The starting design was an antibody Fv modelled against a Barstar (barnase inhibitor) domain-containing protein from Paenibacillus. It sat with CDR-H3 along the end of the target chain, flanked by loops from both variable domains. The structures and binding effects described here are plausible, but all were computed and none measured.

Target: MLSNIKELFGDLDFFSKQVAEADLSTIMFEKYDFSKGYMAIDTIFTKCDQFLNLKEAFAAIFCKELHDMHEWDISTQHSPDDLQWIKAIKEIWIPENYLKFEGIQLEFVDVNNFIKKVEYDLESLNVTKTAANNFFMKITENPEVIRLKKGHVYDKFFCQNNDYYFIYEWGIYA

Starting design: VH: QVQLQESGPGLVKPSQTLSLTCSFSGFSLTSSRSIVGWIRQPSGKGLEWLAHITNNDEKDYNPSLKSRLTISKDTSKNQVSLKITSVTAADTAVYFCARSIIGDKPDSDWGQGTLVTVSS VL: DIQMTQSTSSLSASVGDRVTITCRASQDIRNYLSWYQQKPGKAVKLLIYYASNLASGVPSRFSGSGSGTDYTLTISSLQQEDFATYFCLQILDLPLTFGQGTKLEIK

Predicted structure:
């Protein structure tokens, strides 16, 4: 898992094209979002069997995130299939979100430490395991976990278990 | 580029309902990345947080005004609205909407504000 | 509710001065504090988040420090454009609460 993600960030021409070519109309995503005050958890799940490989899935999840933020539309004003769109992903979105400032982390995370963080984050939001049972079952089912980014009040993980690829993103609003 | 703009009635009579709209561009409330809230400032006074709303339609209100406040959103129009019932002269203020974002580089974007005067 | 106090309501300074503005919380807010700049007729601008981190596009002459209940905004060398009102905001708990503001005026 880690080496494949490192290769994507090592070949931004390939990665940005994979992101732009993702067809969101044919891919099913599940979202589990929790918030309280200025704290939030944002997650995106997609079944492994929809993809040929991890690189395709990672690019599709990244495309889904960018589409949901709509900041994408303002910076490019073009369709996802446009060559200017691919250039914007490569030269603006990937650098701004992953490479600049503190940069990308790309490190394995101990599964037990990840699960403890998830439990702590849910407890801080007053979300019980019972109230979030389906989410908790999916996220803790023996995942391989990579930290993508860490900030002062921010963590983002990319994860894989037998059934799902998923993002777990936690943070505090400004 | 993120932009927010408040619109309101300018003048409202005591006991009426004040309706405010925040129209925004450059982001959407379709994910937990952004939260939109309302803040007001009476002339020569400090700022007071009123309410906020999330992508999941989760709402929080200032307890001191909660019974009079209603926040709502229209995601298809990129708008957030605030209603304040039973207004008095104490509700005269400049009203701001603001977006707050989550991330490794969090940020906050405010509108320029709209003045609302409560007068008979 | 968490009360935020900026004990100085106005402060006079000259261009080039080092300026400090303080904010005190009624309880430990664990660095969940932001600093904002307000100028008449302009959108409010975020300066500092999480007590000490510089927001995007903010000049490096601005800095934040503190912990627990006591927080400080510092402008290392005041510029003409820095004359404004500055306020803190705690985001640890609801309701969100602002300091009263400190107006920075030209001497």
């Amino acid at each position: 898992m880690l080496s494949n993600i490192k290769e994507l960030f090592g070949d931004l021409d390939f990665f940005s094209k994979q992101v732009a070519e993702a067809d969101l109309s044919t891919i099913m995503f599940e979202k589990y979002d929790f918030s309280k005050g200025y704290m939030a958890i944002d997650t995106i799940f997609t079944k492994c069997d929809q993809f040929l490989n991890l690189k395709e899935a990672f690019a599709a999840i990244f495309c889904k995130e960018l589409h949901d933020m709509h900041e994408w539309d303002i910076s490019t004003q073009h369709s996802p299939d446009d060559l200017q769109w691919i250039k914007a992903i490569k030269e603006i979105w990937i650098p701004e979100n992953y490479l600049k400032f503190e940069g990308i982390q790309l490190e394995f995370v101990d599964v037990n430490n990840f699960i403890k963080k998830v439990e702590y984050d849910l407890e801080s939001l007053n979300v019980t395991k019972t109230a979030a049972n389906n989410f908790f079952m999916k996220i803790t089912e023996n995942p391989e976990v990579i930290r993508l980014k860490k900030g002062h009040v921010y963590d983002k993980f990319f994860c894989q278990n037998n059934d799902y690829y998923f993002i777990y993103e936690w943070g505090i609003y400004a | 580029q993120v932009q927010l703009q408040e619109s309101g009635p300018g003048l409202v009579k005591p006991s009426q309902t004040l309706s405010l709209t925040c129209s925004f561009s450059g982001f959407s409330l379709t994910s937990s990345r952004s939260i939109v809230g309302w803040i007001r400032q009476p002339s020569g006074k400090g700022l007071e947080w009123l309410a906020h709303i999330t992508n999941n339609d989760e709402k929080d209100y200032n307890p001191s005004l909660k019974s009079r406040l209603t926040i709502s959103k229209d995601t298809s129009k990129n708008q957030v609205s605030l209603k304040i019932t039973s207004v008095t002269a104490a509700d005269t203020a400049v009203y701001f909407c603001a977006r707050s974002i989550i991330g490794d580089k969090p940020d906050s974007d405010w509108g320029q504000g709209t003045l609302v005067t409560v007068s008979s | 509710d968490i009360q935020m106090t900026q004990s100085t309501s106005s402060l006079s300074a000259s261009v080039g001065d080092r300026v400090t503005i303080t904010c005190r919380a009624s309880q430990d807010i664990r660095n969940y504090l932001s600093w904002y700049q307000q100028k008449p007729g302009k959108a409010v601008k975020l300066l500092i988040y999480y007590a000490s981190n510089l927001a995007s596009g903010v000049p490096s002459r601005f800095s934040g420090s503190g912990s627990g209940t006591d927080y400080t905004l510092t402008i290392s060398s005041l510029q003409q454009e820095d004359f404004a009102t500055y306020f803190c905001l705690q985001i640890l708990d609801l309701p969100l609460t602002f300091g009263q503001g400190t107006k920075l005026e030209i001497k």

Numbering is sequential along each chain, with no antibody scheme; H: and L: mark the heavy and light chains, and unprefixed residues are the target's. In CDR-H3, H:I102 lay against A40 and G171 through Y173, H:I101 made a main-chain hydrogen bond with A174, and H:D104 formed a salt bridge with K149. Target Y38 was surrounded by H:I35, H:H52, H:S100, L:I91 and L:L96.

The first mutant, H:S34I with H:I102P, was predicted to leave binding about unchanged. The CDR-H1 residue only grazed Y173 in either form. In CDR-H3, proline kept Y173 but gave up the isoleucine's other contacts, and the neighbouring bond to A174 disappeared. New hydrogen bonds from H:R33 to Y173 and L:R30 to Y120 may have compensated. The starting design remained the current lead.

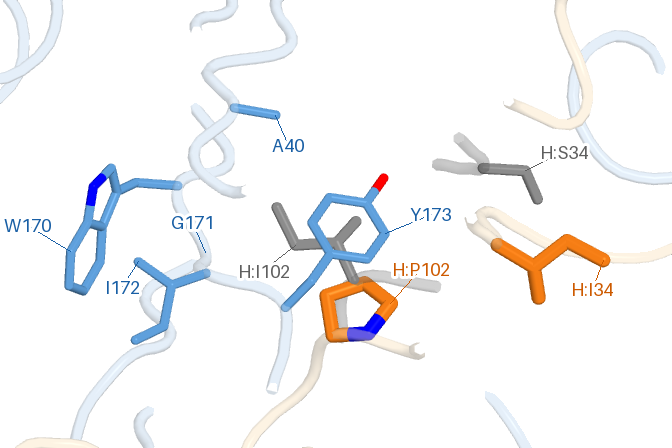
H:I102P and H:S34I near A40 and W170 through Y173, with old side chains gray, new ones orange and target residues blue. In every panel, a dashed line is a polar contact in that particular model; the discussion ignores those that don't recur across predictions.

With H:S28K, H:S100N, H:S108I and L:Y32W, predicted affinity stayed near that of the current lead. The CDR-H1 lysine reached H70 and E71, the larger CDR-L1 ring added V153, and the asparagine kept serine's contacts with Y38 and Y173. Losses elsewhere, including H:I35 against Y38 and the main-chain bond to A174, perhaps cancelled the gains. None of these swaps was kept.

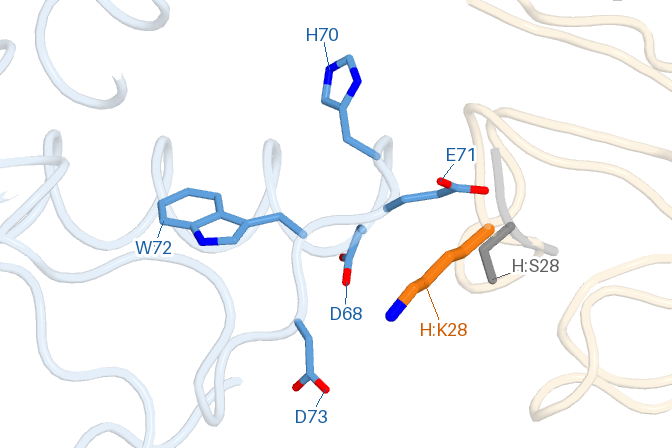
H:S28K beside H70, E71 and D73.

The pair L:Y32F and L:I91T improved modelled affinity. Without its hydroxyl, the CDR-L1 ring lay against M39 as well as I172, a suitably hydrophobic setting. The CDR-L3 threonine still touched Y38 and now also bonded to it, backbone to backbone. The pose shifted, bringing L:Y49 onto A174. Smaller side chains may have let the light chain settle better, though neither swap was tested alone. This became the current lead.

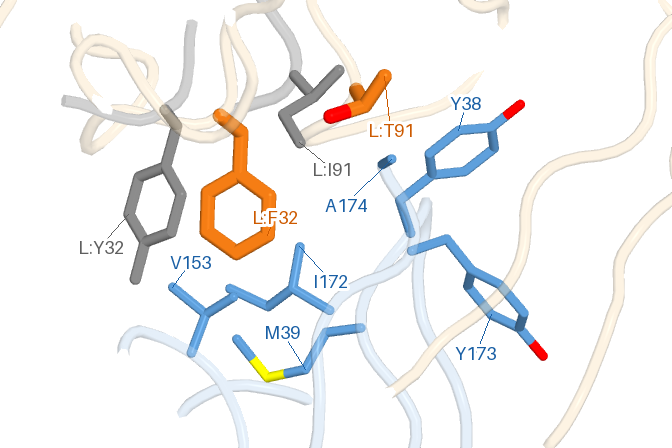
L:I91T and L:Y32F among Y38, M39 and I172.

Binding after H:S32N, H:N56P, H:I101F and L:L92K was computed to be weaker, and the mutant was dropped. The CDR-H1 asparagine gained a backbone hydrogen bond to Y173 and the phenylalanine preserved the bond to A174, while the proline and lysine made little contact. The Fv moved, however, and H:R33 lost the salt bridge it made with D42 in the current lead, a possible source of the penalty.

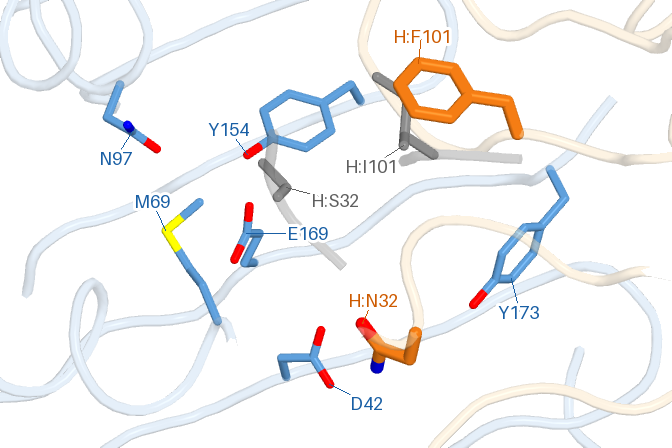
H:I101F and H:S32N with D42, M69, E169 and Y173.

Next, H:T30I with L:D93I kept predicted binding roughly steady. In CDR-H1, isoleucine exchanged a glancing contact with E96 for packing against D73. In CDR-L3, removing the aspartate lost the contact with K36. This looked like an even trade at the rim, and neither swap was carried forward.

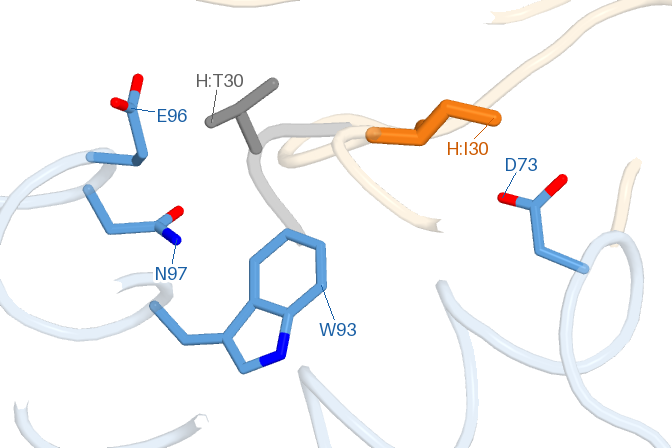
H:T30I near D73, W93 and E96.

Recognition was expected to deteriorate with H:S34T, H:T54L, H:P106E and H:S108I. The first two positions still only brushed Y173, but both CDR-H3 swaps lost contact with A174. Despite new hydrogen bonds from the loop, H:I102 left I172 and H:D104 lost its salt bridge to K149. Replacing a rigid proline with a flexible, charged residue may have unsettled the loop. The current lead stood.

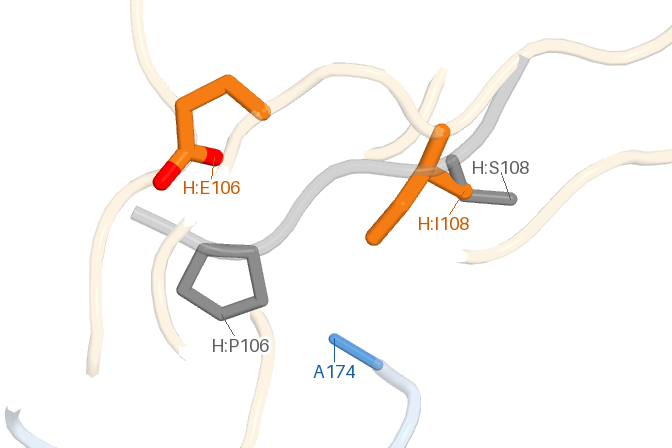
H:P106E and H:S108I beside A174, with the old binder superposed on the new pose.

The swaps H:S100A and H:I101L were predicted to make little difference to binding and were not retained. Alanine met Y38 as serine had, and leucine kept the bond to A174, which uses only main-chain atoms and so plausibly tolerates different side chains. A new salt bridge between L:R30 and E123 brought no evident net benefit.

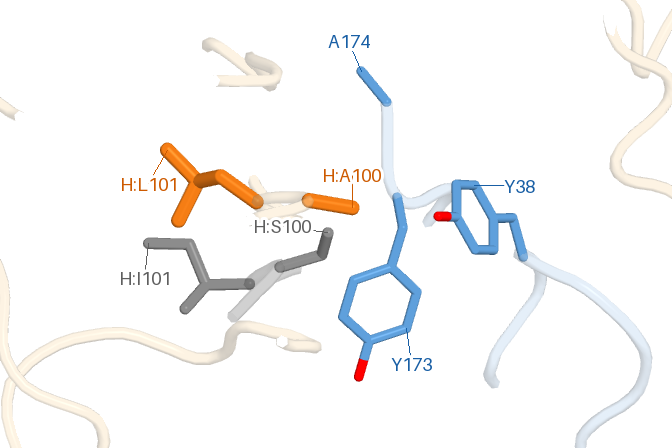
H:S100A and H:I101L with Y38, Y173 and A174.

With H:R33Y and H:N55S, computed affinity fell below that of the current lead, which stayed in place. Tyrosine rested on M69 but could not replace arginine's charge pairing with D42, and the CDR-H2 serine lost already faint contacts. As the pose shifted, CDR-H1 gained hydrogen bonds, while L:T91 lost its bond to Y38 and L:Y49 left A174. Losing the D42 salt bridge had again accompanied a setback, suggesting that this acidic patch suits a positive partner.

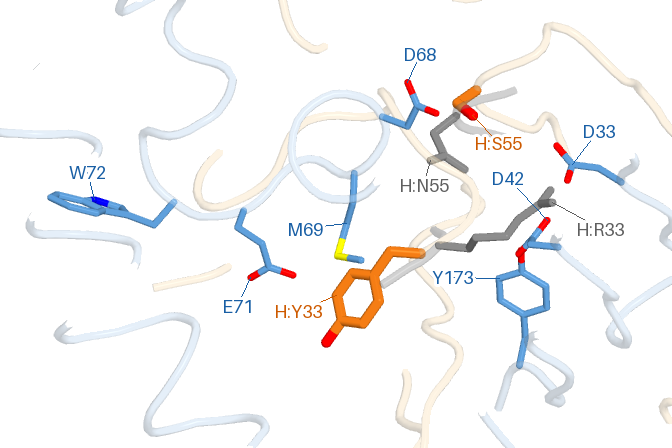
H:R33Y and H:N55S near D42, D68 and M69.

The pair H:S28H and H:D107M greatly weakened predicted affinity and was discarded. The serine in CDR-H1 had only skimmed D73, and the aspartate in CDR-H3 only A174, so their contacts did not explain the collapse. The mutant could not be placed reliably on the target. The aspartate might support the base of its loop, but that is conjecture.

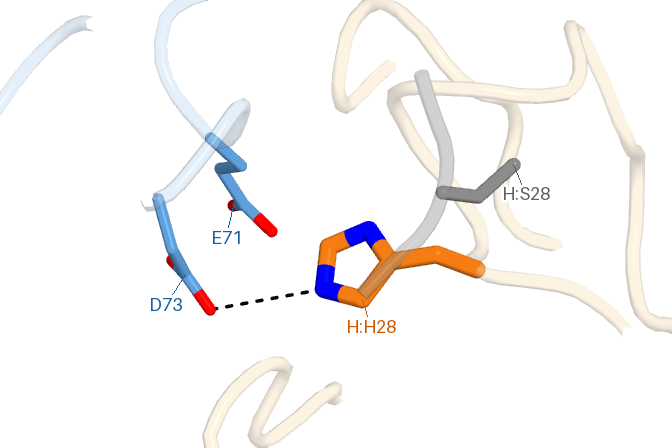
H:S28H beside E71 and D73.

Modelled binding after H:I102F and H:D104P was stronger. In a shifted pose, phenylalanine kept G171, I172 and Y173 and extended to A40, E169 and W170. A broad ring probably suits this surface because glycine leaves room over the strand. Proline gave up salt bridges to K100 and K149 but packed against K149 and Y154, and H:P106 reached I172 and Y173. Packing seemed to outweigh the lost charge pairs, and both CDR-H3 swaps entered the current lead.

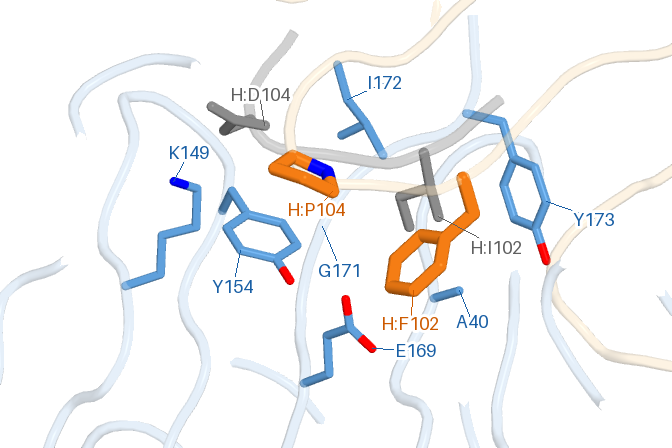
H:I102F and H:D104P with A40, K149, Y154 and G171 through Y173.

From there, H:S100N with H:F102I sharply lowered predicted binding and was rejected. It removed a serine then hydrogen-bonded to Y38 and the ring covering G171, and no trustworthy pose emerged. Yet asparagine and isoleucine had coexisted harmlessly at these positions in the second mutant. Their cost therefore seemed to depend on context, perhaps on a loop now stiffened by H:P104.

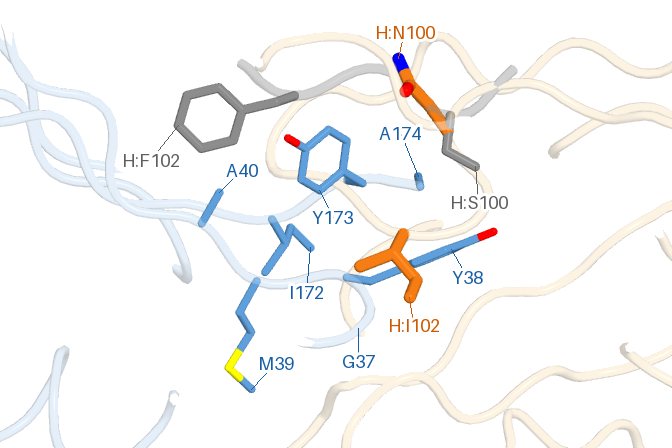
H:F102I and H:S100N near Y38, A40, I172 and Y173.

Recognition was expected to improve with H:S32L, H:E58K, H:K105N and L:L92Y. In CDR-L3, where leucine had made no lasting contact, tyrosine lay against K36, hydrogen-bonded to N126 and paired its backbone with that of G37. H:L32 surrendered serine's bonds to D42 and Y173, while H:K58 still grazed S35 and H:N105 still met F101. Framework H:K73 gained a salt bridge to E71. The tyrosine, offering both a ring and a polar tip, was a plausible contributor but was never isolated. All four swaps joined the current lead.

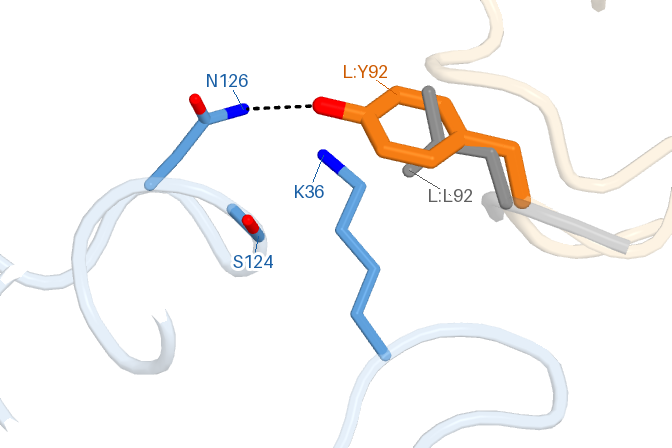
L:L92Y with K36, S124 and N126, the old binder superposed on the new pose.

The swaps H:S100L and H:P104T were predicted to leave binding much as it was. Leucine reached beyond Y38 to Y173 and A174, and threonine kept proline's contacts with K149 and Y154, so proline itself seemed dispensable. Hydrogen bonds appeared to Y38 and I172, but framework L:Y36 lost its bond to A174. The current lead was unchanged.

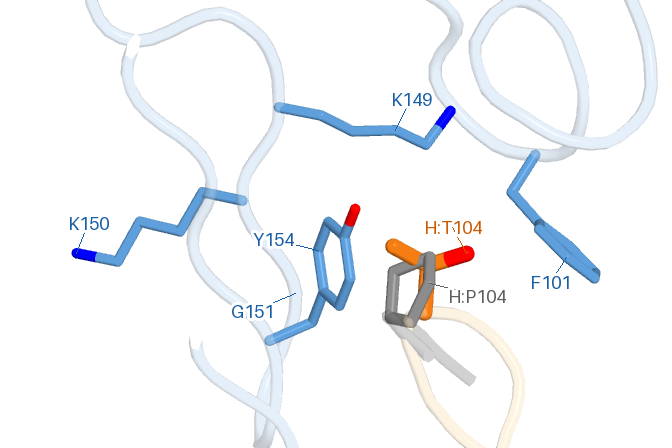
H:P104T near F101, K149 and Y154.

With H:L32F and L:R30G, modelled affinity was essentially retained. The larger CDR-H1 side chain settled against E96, which leucine had hardly reached, while glycine in CDR-L1 gave up arginine's contact with S124. Extra contacts with H152 and K36 yielded no clear advantage, and the swaps were set aside.

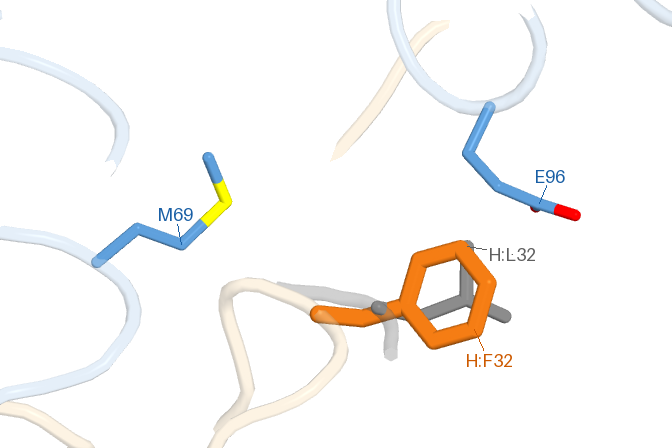
H:L32F with M69 and E96.

The combination of H:H52D, H:N56T, H:G103K and H:N105Q weakened computed affinity and was not adopted. The contacts explained this poorly: in CDR-H2 the aspartate bonded to Y38 and the threonine backbone to E71, and in CDR-H3 glutamine added H152, against the loss of L:Y49 from A174. The lysine, like glycine before it, scarcely met the target. Partly burying a charge or removing a flexible glycine might have carried a hidden cost.

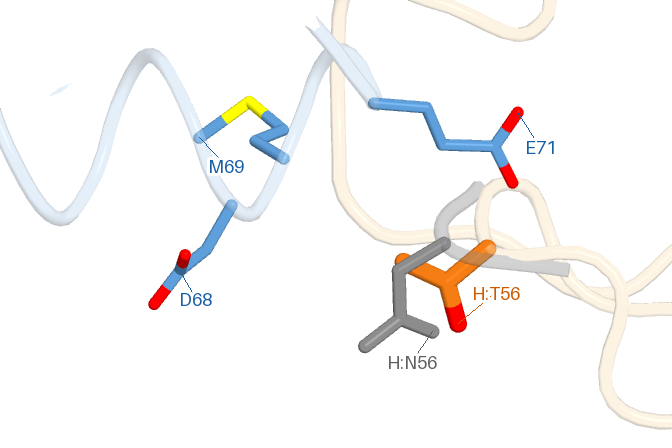
H:N56T beside D68, M69 and E71.

Predicted binding after H:S31G, H:I35Y, H:N56D and H:I101S was about the same. Tyrosine in CDR-H1 covered Y38 and Y173 as isoleucine had, serine preserved the main-chain bond to A174, and the other two positions stayed peripheral. H:R33 gained packing on Y173, while polar links from H:T30, H:K73 and L:Y36 lapsed. These swaps were not kept.

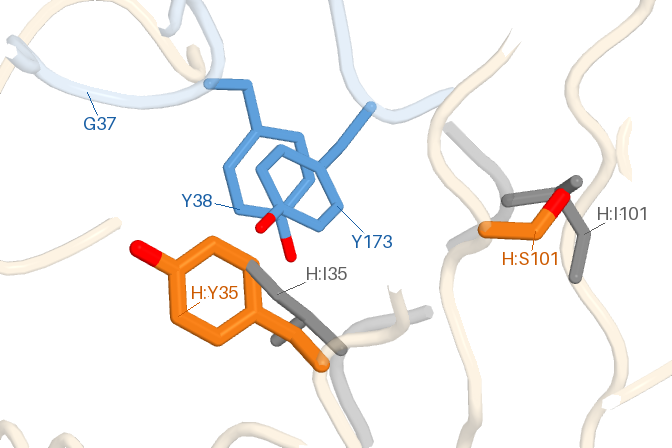
H:I35Y and H:I101S with G37, Y38 and Y173.

The best design overall was therefore the twelfth mutant, carrying H:S32L, H:E58K, H:I102F, H:D104P, H:K105N, L:Y32F, L:I91T and L:L92Y. It was predicted to bind far better than the start, with a confidently modelled interface.

Final design: VH: QVQLQESGPGLVKPSQTLSLTCSFSGFSLTSLRSIVGWIRQPSGKGLEWLAHITNNDKKDYNPSLKSRLTISKDTSKNQVSLKITSVTAADTAVYFCARSIFGPNPDSDWGQGTLVTVSS VL: DIQMTQSTSSLSASVGDRVTITCRASQDIRNFLSWYQQKPGKAVKLLIYYASNLASGVPSRFSGSGSGTDYTLTISSLQQEDFATYFCLQTYDLPLTFGQGTKLEIK

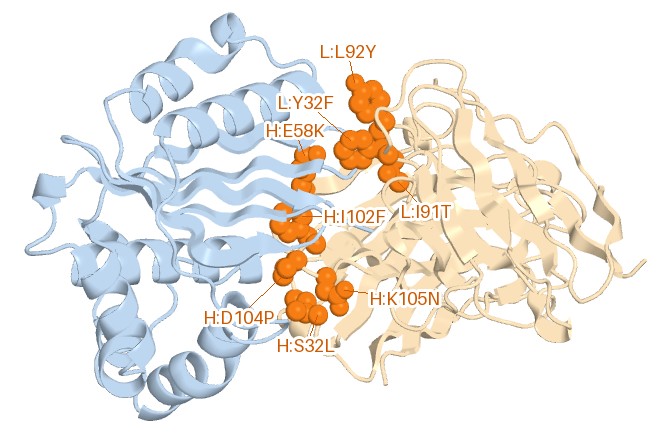
The whole final complex, with the target pale blue, the binder pale orange and side chains that differ from the start as orange spheres.

Taken together, the predictions favored a binder that gripped both the target's terminal stretch, E169 to A174, and the segment around Y38. The best arrangement had an aromatic ring at H:F102 over G171, a compact residue such as proline or threonine at H:104 against K149 and Y154, and a nonpolar ring at L:F32 on M39 and I172. Around Y38 it had hydrophobic packing from H:I35 and L:L96, with the small L:T91 and aromatic L:Y92 making backbone bonds. A positive H:R33 faced D42 and E169.

The predictions tolerated varied side chains at H:101, where the backbone made the bond, and gave little reward for extra packing by CDR-H1 at the rim. They argued against removing the charge of H:R33, replacing H:P106 or H:D107, or shrinking H:F102 while altering H:S100. Because every swap arrived in company, these preferences are inferences from combinations, and the safest reading is to preserve the shape of CDR-H3 while fitting rings and backbone bonds to the two central patches.